# Nanobody swaps against a putative PemK

The target was a putative PemK protein from Actinomycetes, possibly a single domain of it. Its site combined a hydrophobic patch on strands with charged side chains and polar loops.

Target sequence: MIRGAVYRVDLGEARRGHEQRSRRYGLVLSPTDMAWSVATIVPTSTRAQPAVFRPEIELGGVPTRFLVDQLRSIDVRFLHGEPAYFLHREEFEEVEVAVSRYLGL

Starting nanobody: QVQLVESGGGLVQAGGSLRLSCAASGYDSRLYDDGWYRQAPGKERELVAGISSSGGYTYYADSVKGRFTISRDNAKNTVYLQMNSLKPEDTAVYYCAAKRLFSDDELYWGQGTQVTVSS

Computed backbone of the complex, before any changes:
């Protein structure tokens, strides 16, 4: 898993089985250089309510909110395929600032 | 507006092959993941095979692994399902579906094409 990449992720709202219609996306924050079974992600959404802790970044032409308030760790088996997007440095820094502020760091 | 049109269905004997096509319009294929679903009478629609926008990641239901192959030709905005070693249990309406990357919105669906496998 690559820090700063957005992956397809199954966030558990699907019916039993692996259904594409339930697929969400998550930005990996956990370190790239570790072979862990767990990744820490920030989920994204195009429909979630705006908030100061939800930076909005355009992914593939779609304004997309990064749900810092829903930061979570998941099994890497729920991350599917190749990265769908790599945040540019400035975009990733915006999310990092939002995470730090949200967590009081 | 995204439109999906399936073709290639029909009647085939068990052990035979069919190739389904899904012609897509109104979208940039680099921004969509695609899939084939099927629905038999009295059953829920199920995902059969999926393919990522780049074509680099594919998924197959266990019931079709080794027999079915999904592919895409992004220059033609077309997704294919090659179905080999067909069984009567594969009889269903087959639907092409598309999902825009990053979006929370519902899938786009085609109208479906009937596949009937006789014993």

Numbering is sequential along each chain and follows no antibody scheme. All structures, and every verdict on whether a swap helped or hurt binding, were computed rather than measured. Each design was made from and compared with the template, the best nanobody so far, and swaps were carried forward only where stated.

## CDR2 and the CDR3 loop

Design 1 combined Y57N, L101W and S103N. Binder Tyr57 had rested on target His80 and Gly81, Leu101 had grazed target Arg8, Tyr25 and Val62, and Ser103 had brushed target Thr46. Predicted binding was much weaker. No reliable pose emerged, leaving the cause unclear.

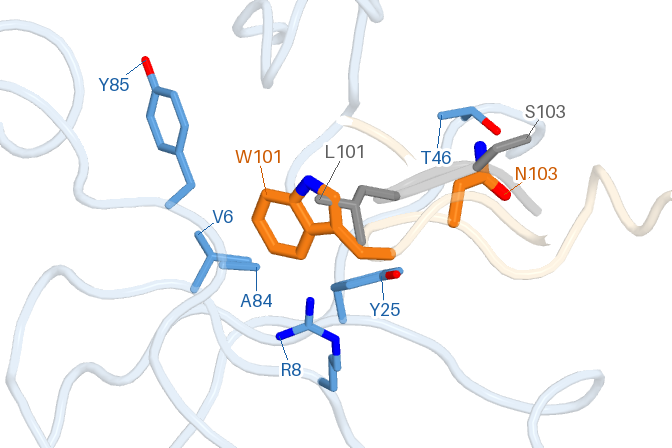
L101W and S103N overlaid on the template's pose near target Tyr25 and Thr46, with old side chains gray, new ones orange and target residues blue. These views use one predicted model apiece and draw its polar contacts as dashes; a bond that most other predictions lack is treated as absent in the text.

Design 2 carried G50S, Y57F and D104S. Binder Gly50 had no steady contact, Tyr57 lay against target His80 and Gly81, and Asp104 hydrogen-bonded to target Ser45, Thr46 and Arg47. The swaps were predicted to weaken binding greatly. The nanobody could not be placed with confidence, perhaps because serine could not replace the carboxylate's bonds.

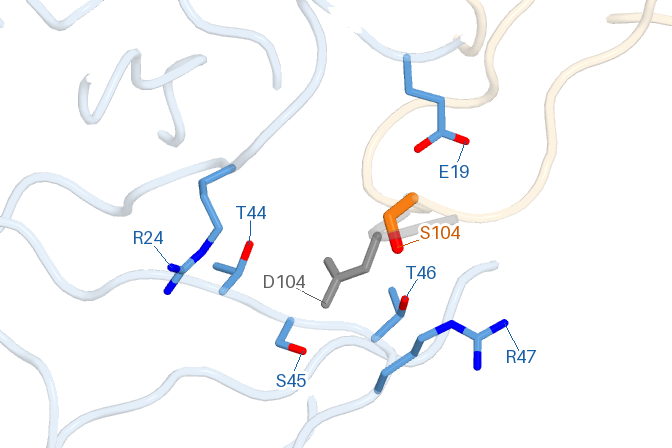
D104S beside target Ser45, Thr46 and Arg47.

Design 3 introduced G56T, Y57T and K99W. Binder Gly56 had skimmed target Glu82, Tyr57 had covered target His80 and Gly81, and Lys99 had scarcely reached target Gln20 and Arg23. The predicted effect was positive, and this became the template. Both threonines hydrogen-bonded to target Glu82, while Trp99 lay against target Arg23. Hydroxyls suit a carboxylate and an indole suits arginine's flat face, so either may have helped.

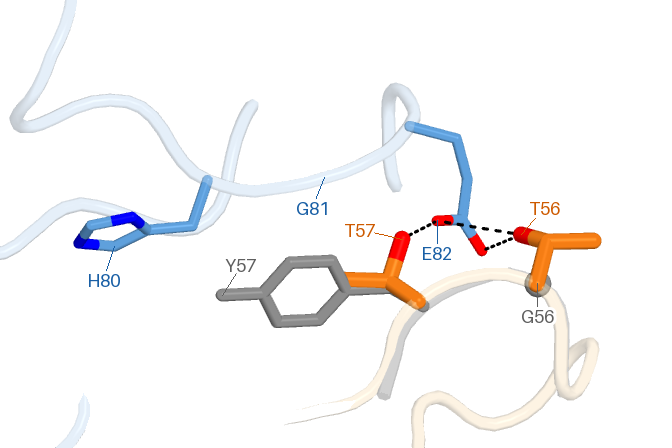
Y57T and G56T with target His80, Gly81 and Glu82.

## CDR1 and its neighbours

Design 4 paired D33E with S52Y. Binder Asp33 had formed salt bridges with target Arg8 and Arg23, and Ser52 a hydrogen bond with target Glu82. By the model, this nanobody was less likely to bind. Glu33 kept both bridges and Tyr52 spread over target His80 to Glu82, but hydrogen bonds from binder Thr56 to target Glu82 and binder Phe102 to target Tyr25 disappeared. The added bulk may have displaced the loops.

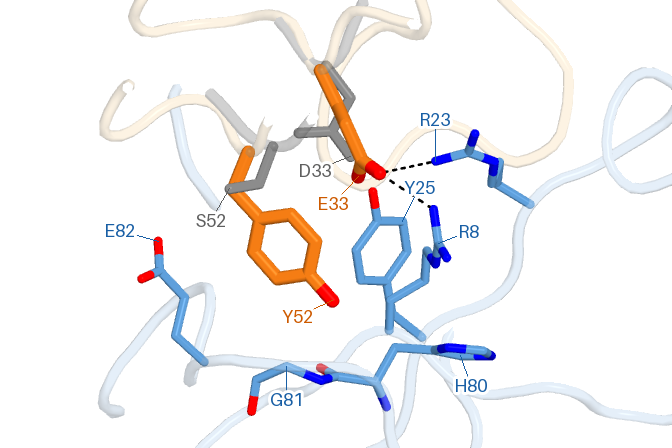
S52Y and D33E with target Arg8, Arg23, Gly81 and Glu82.

Design 5 made L31Y and S52T, where binder Leu31 lightly touched target Gly60 and Ser52 bonded to target Glu82. The pair was predicted to boost binding and entered the template. Tyr31 settled against target Gly60, while Thr52 kept the hydrogen bond and also pressed on target Arg8 and Glu82. Binder Thr56 traded its bond to that glutamate for packing. A snugger fit at either swapped position could explain the gain.

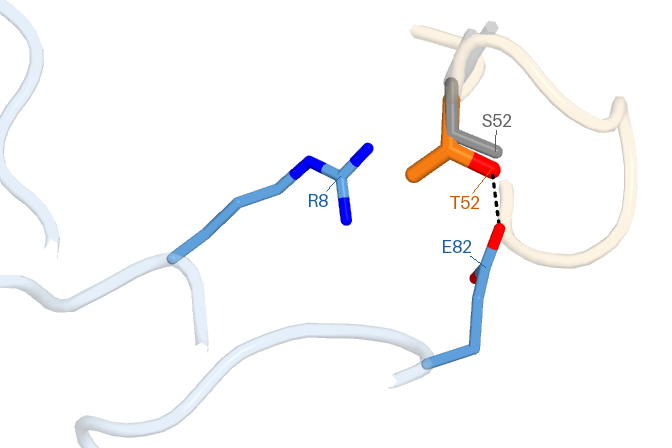
S52T with target Arg8 and Glu82.

Design 6 tried Y31R and S103I. Binder Tyr31 had leaned on target Gly60, and Ser103 had grazed target Arg23, Tyr25 and Thr46. Predicted binding was weaker. Arg31 bonded to the target's Gly60 backbone and Ile103 met target Val62, but binder Arg100 lost both those contacts, suggesting competition for the same partners.

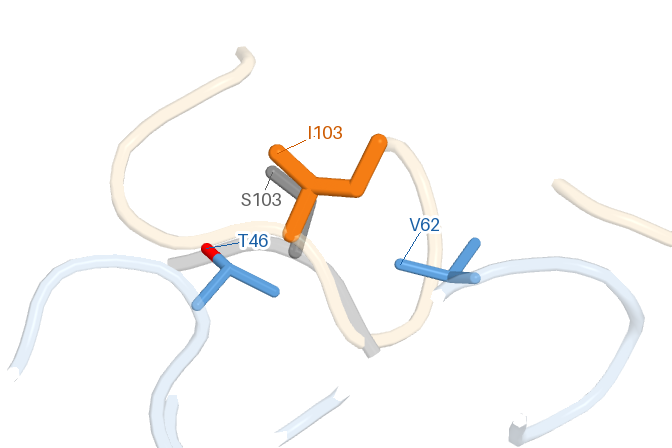
S103I near target Thr46 and Val62.

In design 7, D33Y replaced the aspartate bridging target Arg8 and Arg23, and R100K the arginine touching target Gly60 and Val62. The predicted effect was strongly negative. There was no dependable pose, though removing an acid from between two arginines was a plausible cost.

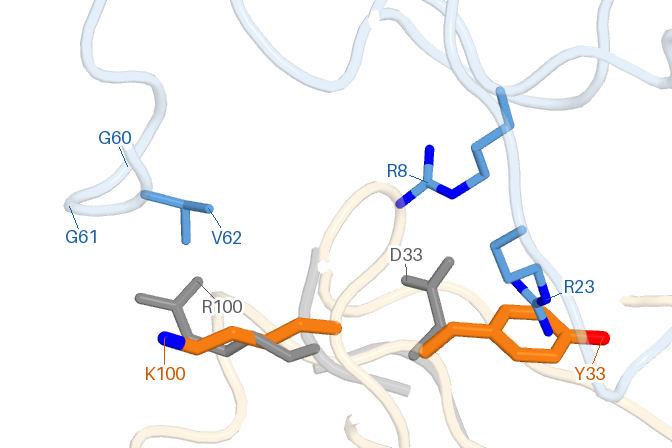
D33Y and R100K overlaid on the template's pose near target Arg8, Arg23, Gly60 and Val62.

## Polar contacts around target Glu82 and Thr46

Design 8 joined S54Y and S103D. Binder Ser54 had hydrogen-bonded to target Glu82, while Ser103 sat loosely by target Arg23, Tyr25 and Thr46. The swaps were predicted to diminish binding sharply. Neither new residue made more than glancing contact, and binder Asp104 lost a bond to target Thr46. Losing the Ser54 bond, or placing two acids side by side, may have been responsible.

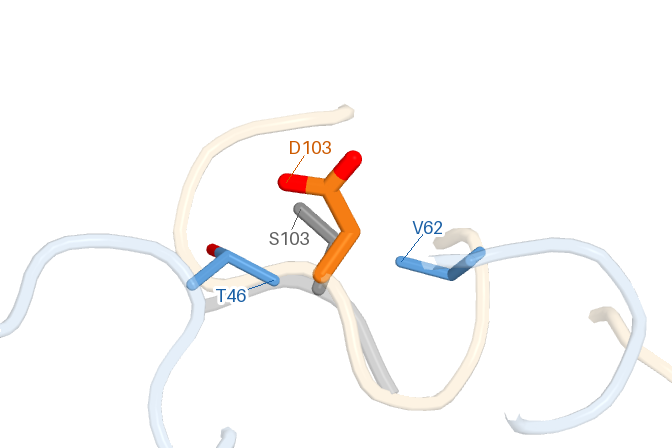
S103D near target Thr46 and Val62.

Design 9 combined Y31G, F102Y and D104L. Binder Tyr31 had touched target Gly60, Phe102 had nestled among target Val6, Tyr25, Leu59, Gly60, Ala84 and Tyr85, and Asp104 had bonded to target Arg23, Ser45 and Thr46. The model rated it far less likely to bind and gave no trustworthy pose. A hydroxyl in a hydrophobic patch and a leucine at a polar loop were both possible mismatches.

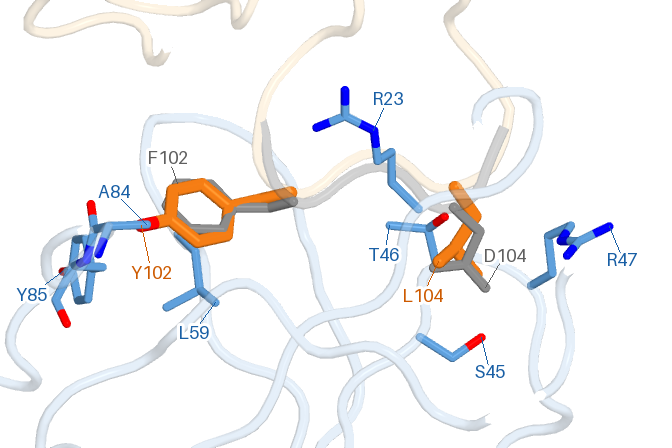
D104L and F102Y overlaid on the template's pose near target Ser45, Thr46, Leu59 and Tyr85.

Design 10 made T52Q and R100L. Binder Thr52 had contacted target Arg8 and Glu82, and Arg100 target Gly60 and Val62. Predicted binding was far weaker. Gln52 bonded to target Arg8 instead of Glu82, and Leu100 kept target Val62 but could not bond to the Gly60 backbone. The new bonding apparently did not make up for the old.

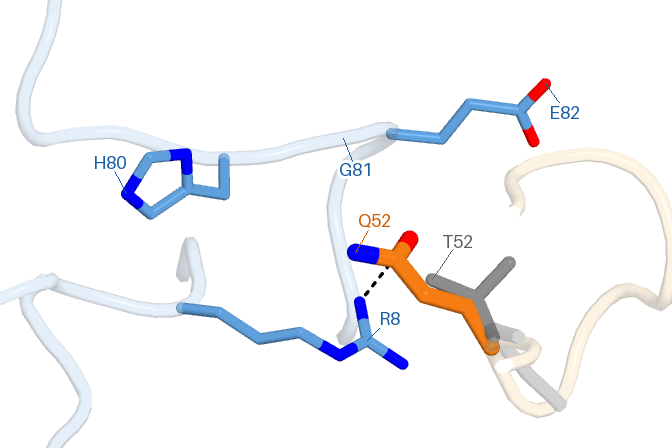
T52Q with target Arg8, Gly81 and Glu82.

Design 11 carried D33R, S54N and D104Y. Binder Asp33 had paired with target Arg8 and Arg23, Ser54 with target Glu82, and Asp104 mainly with target Ser45 to Arg47. A large negative effect was predicted. The pose was unresolved, but an arginine facing two target arginines would probably be repelled.

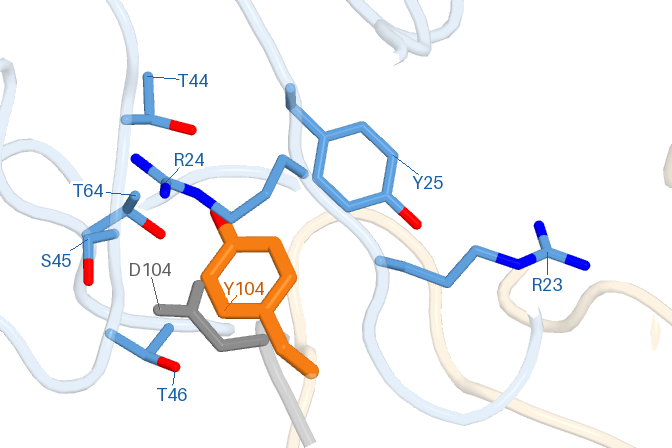
D104Y overlaid on the template's pose near target Arg24, Ser45 and Thr46.

## CDR3 across the hydrophobic patch and the arginines

Design 12 paired L101W with F102E. Binder Leu101 had rested on target Tyr25, and Phe102 had filled the hydrophobic patch. The pair was predicted to weaken binding severely. No clear placement was found; burying a charge was a likely penalty, and the tryptophan may have crowded the site.

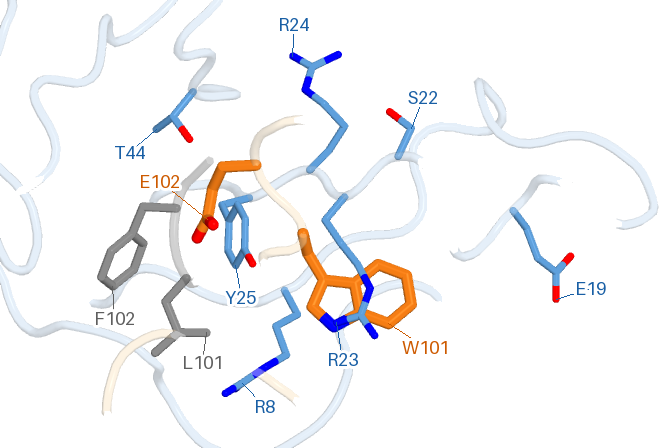
F102E and L101W overlaid on the template's pose near target Arg8, Arg23 and Tyr25.

Design 13 introduced S53F and L101T, where binder Ser53 grazed target Arg8 and Leu101 lay on target Tyr25. By the model, it was much less likely to bind. Phe53 found no steady partner, Thr101 still touched target Tyr25, and binder Thr52 lost its hold on target Glu82. CDR2 may have shifted, although neither swap was tested alone.

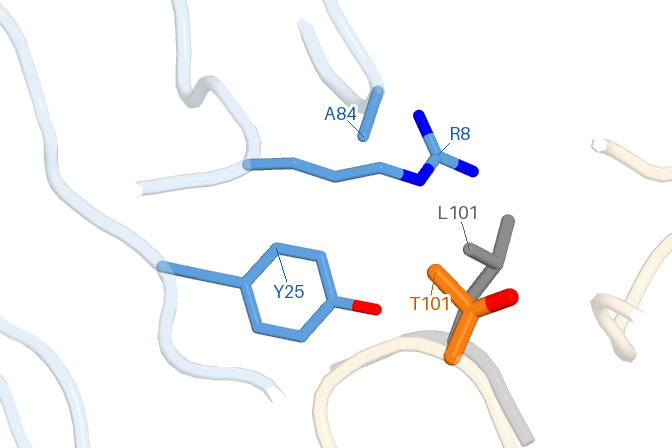
L101T with target Arg8, Tyr25 and Ala84.

Design 14 combined T52S, W99E and D104E. Binder Thr52 had met target Arg8 and Glu82, Trp99 target Arg23, and Asp104 target Arg23 and Ser45 to Arg47. The predicted effect was negative. Glu99 formed salt bridges with target Arg21 and Arg23, Glu104 held target Ser45 to Arg47, and Ser52 kept only its hydrogen bond. Surface salt bridges may have been worth less than the threonine and tryptophan packing.

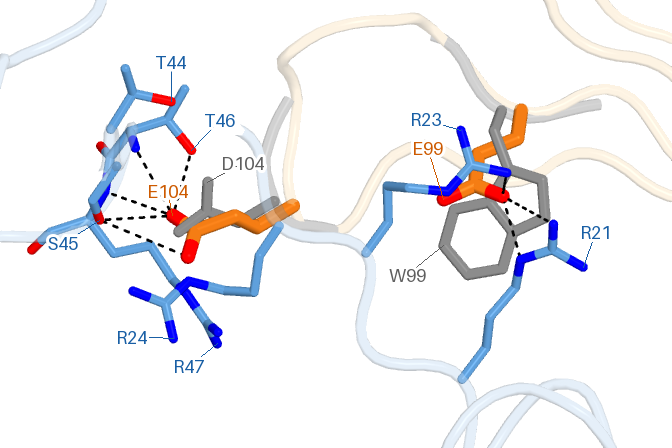
D104E and W99E with target Arg21, Arg23, Ser45 and Arg47.

Design 15 made R100K, F102E and D104S. Binder Arg100 had engaged target Gly60 and Val62, Phe102 the hydrophobic patch, and Asp104 the loop around target Thr46. Much weaker binding was predicted. No pose could be trusted, plausibly because several CDR3 anchors changed at once.

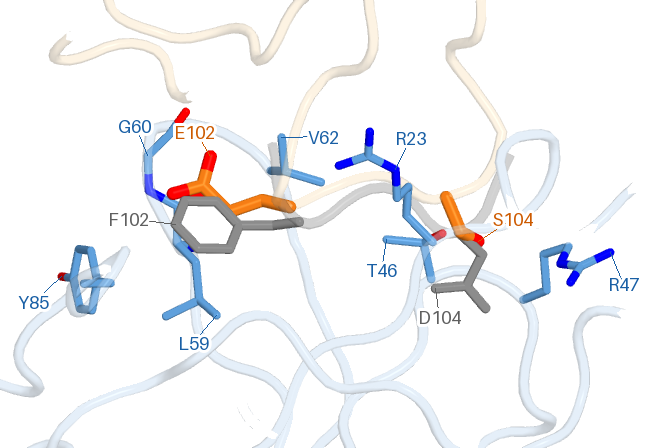
D104S and F102E overlaid on the template's pose near target Thr46, Arg47, Leu59 and Tyr85.

Design 16 carried T52S, W99D and F102P. Binder Thr52 had touched target Arg8 and Glu82, Trp99 had covered target Arg23, and Phe102 had occupied the patch while bonding through its backbone to target Tyr25. These swaps were predicted to diminish binding greatly. Placement was uncertain, but proline lacks both an aromatic ring and a backbone NH, which may have mattered.

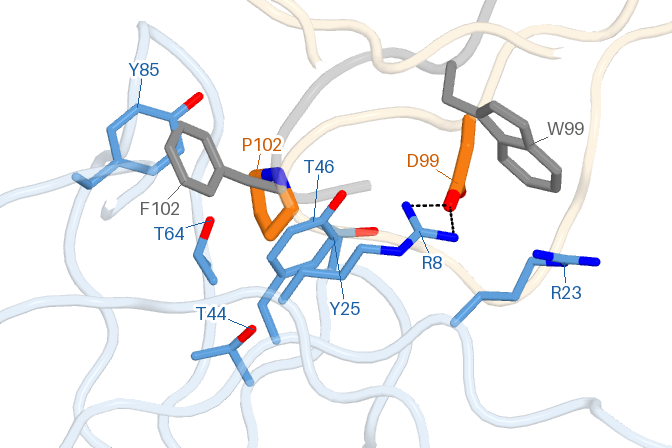
F102P and W99D near target Arg23, Tyr25 and Tyr85.

Design 17 paired D104E with L107T. Binder Asp104 had contacted target Arg23 and Ser45 to Arg47, while Leu107 hardly reached target Gln20. The pair was predicted to strengthen binding and was kept. Glu104 held target Ser45 to Arg47 and added a salt bridge to target Arg24, while Thr107 hydrogen-bonded to target Arg23. The binder's framework also gained contacts, with Tyr37 and Arg45 meeting target His18. Glutamate's reach may have helped, but it lacked that bridge in design 14, so the credit could not be assigned to either swap.

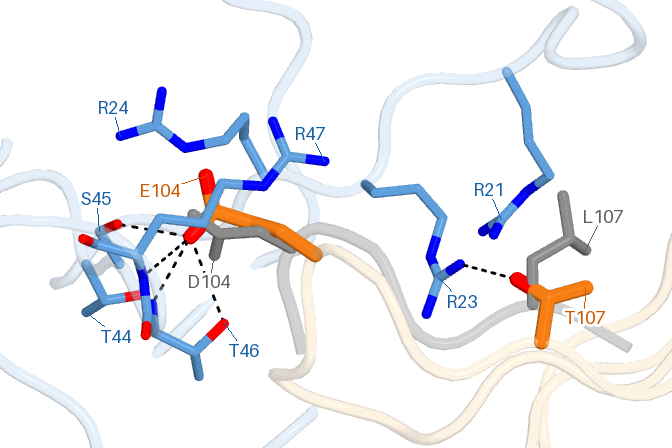
D104E and L107T with target Arg23, Arg24, Ser45 and Arg47.

## The whole interface

Design 17 was the best overall, with far stronger predicted binding than the start. It carried L31Y, S52T, G56T, Y57T, K99W, D104E and L107T.

Final nanobody: QVQLVESGGGLVQAGGSLRLSCAASGYDSRYYDDGWYRQAPGKERELVAGITSSGTTTYYADSVKGRFTISRDNAKNTVYLQMNSLKPEDTAVYYCAAWRLFSEDETYWGQGTQVTVSS

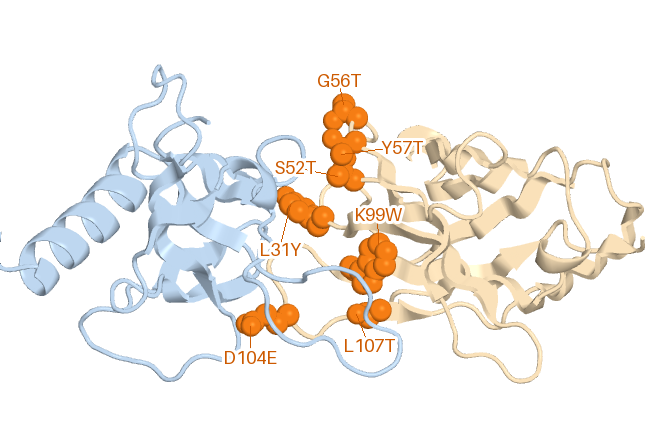
The final complex, with the target pale blue, the binder pale orange and side chains that differ from the start as orange spheres.

The predictions favored a binder with Phe102 in the hydrophobic patch, Leu101 beside it, an acid at 104 against target Ser45 to Arg47, and Asp33 facing target Arg8 and a neighbouring arginine. They also favored small hydroxyl side chains at binder positions 52, 54, 56 and 57 around target Glu82, binder Trp99 and Thr107 at target Arg23, and binder Tyr31 and Arg100 at target Gly60.

They disfavored designs with bulky residues at binder positions 52 to 54, a charge or proline at 102, an acid at 99, no acid at 33 or 104, or a replacement for Arg100, Leu101 or Ser103. Because the swaps always came in groups, each preference remained an inference.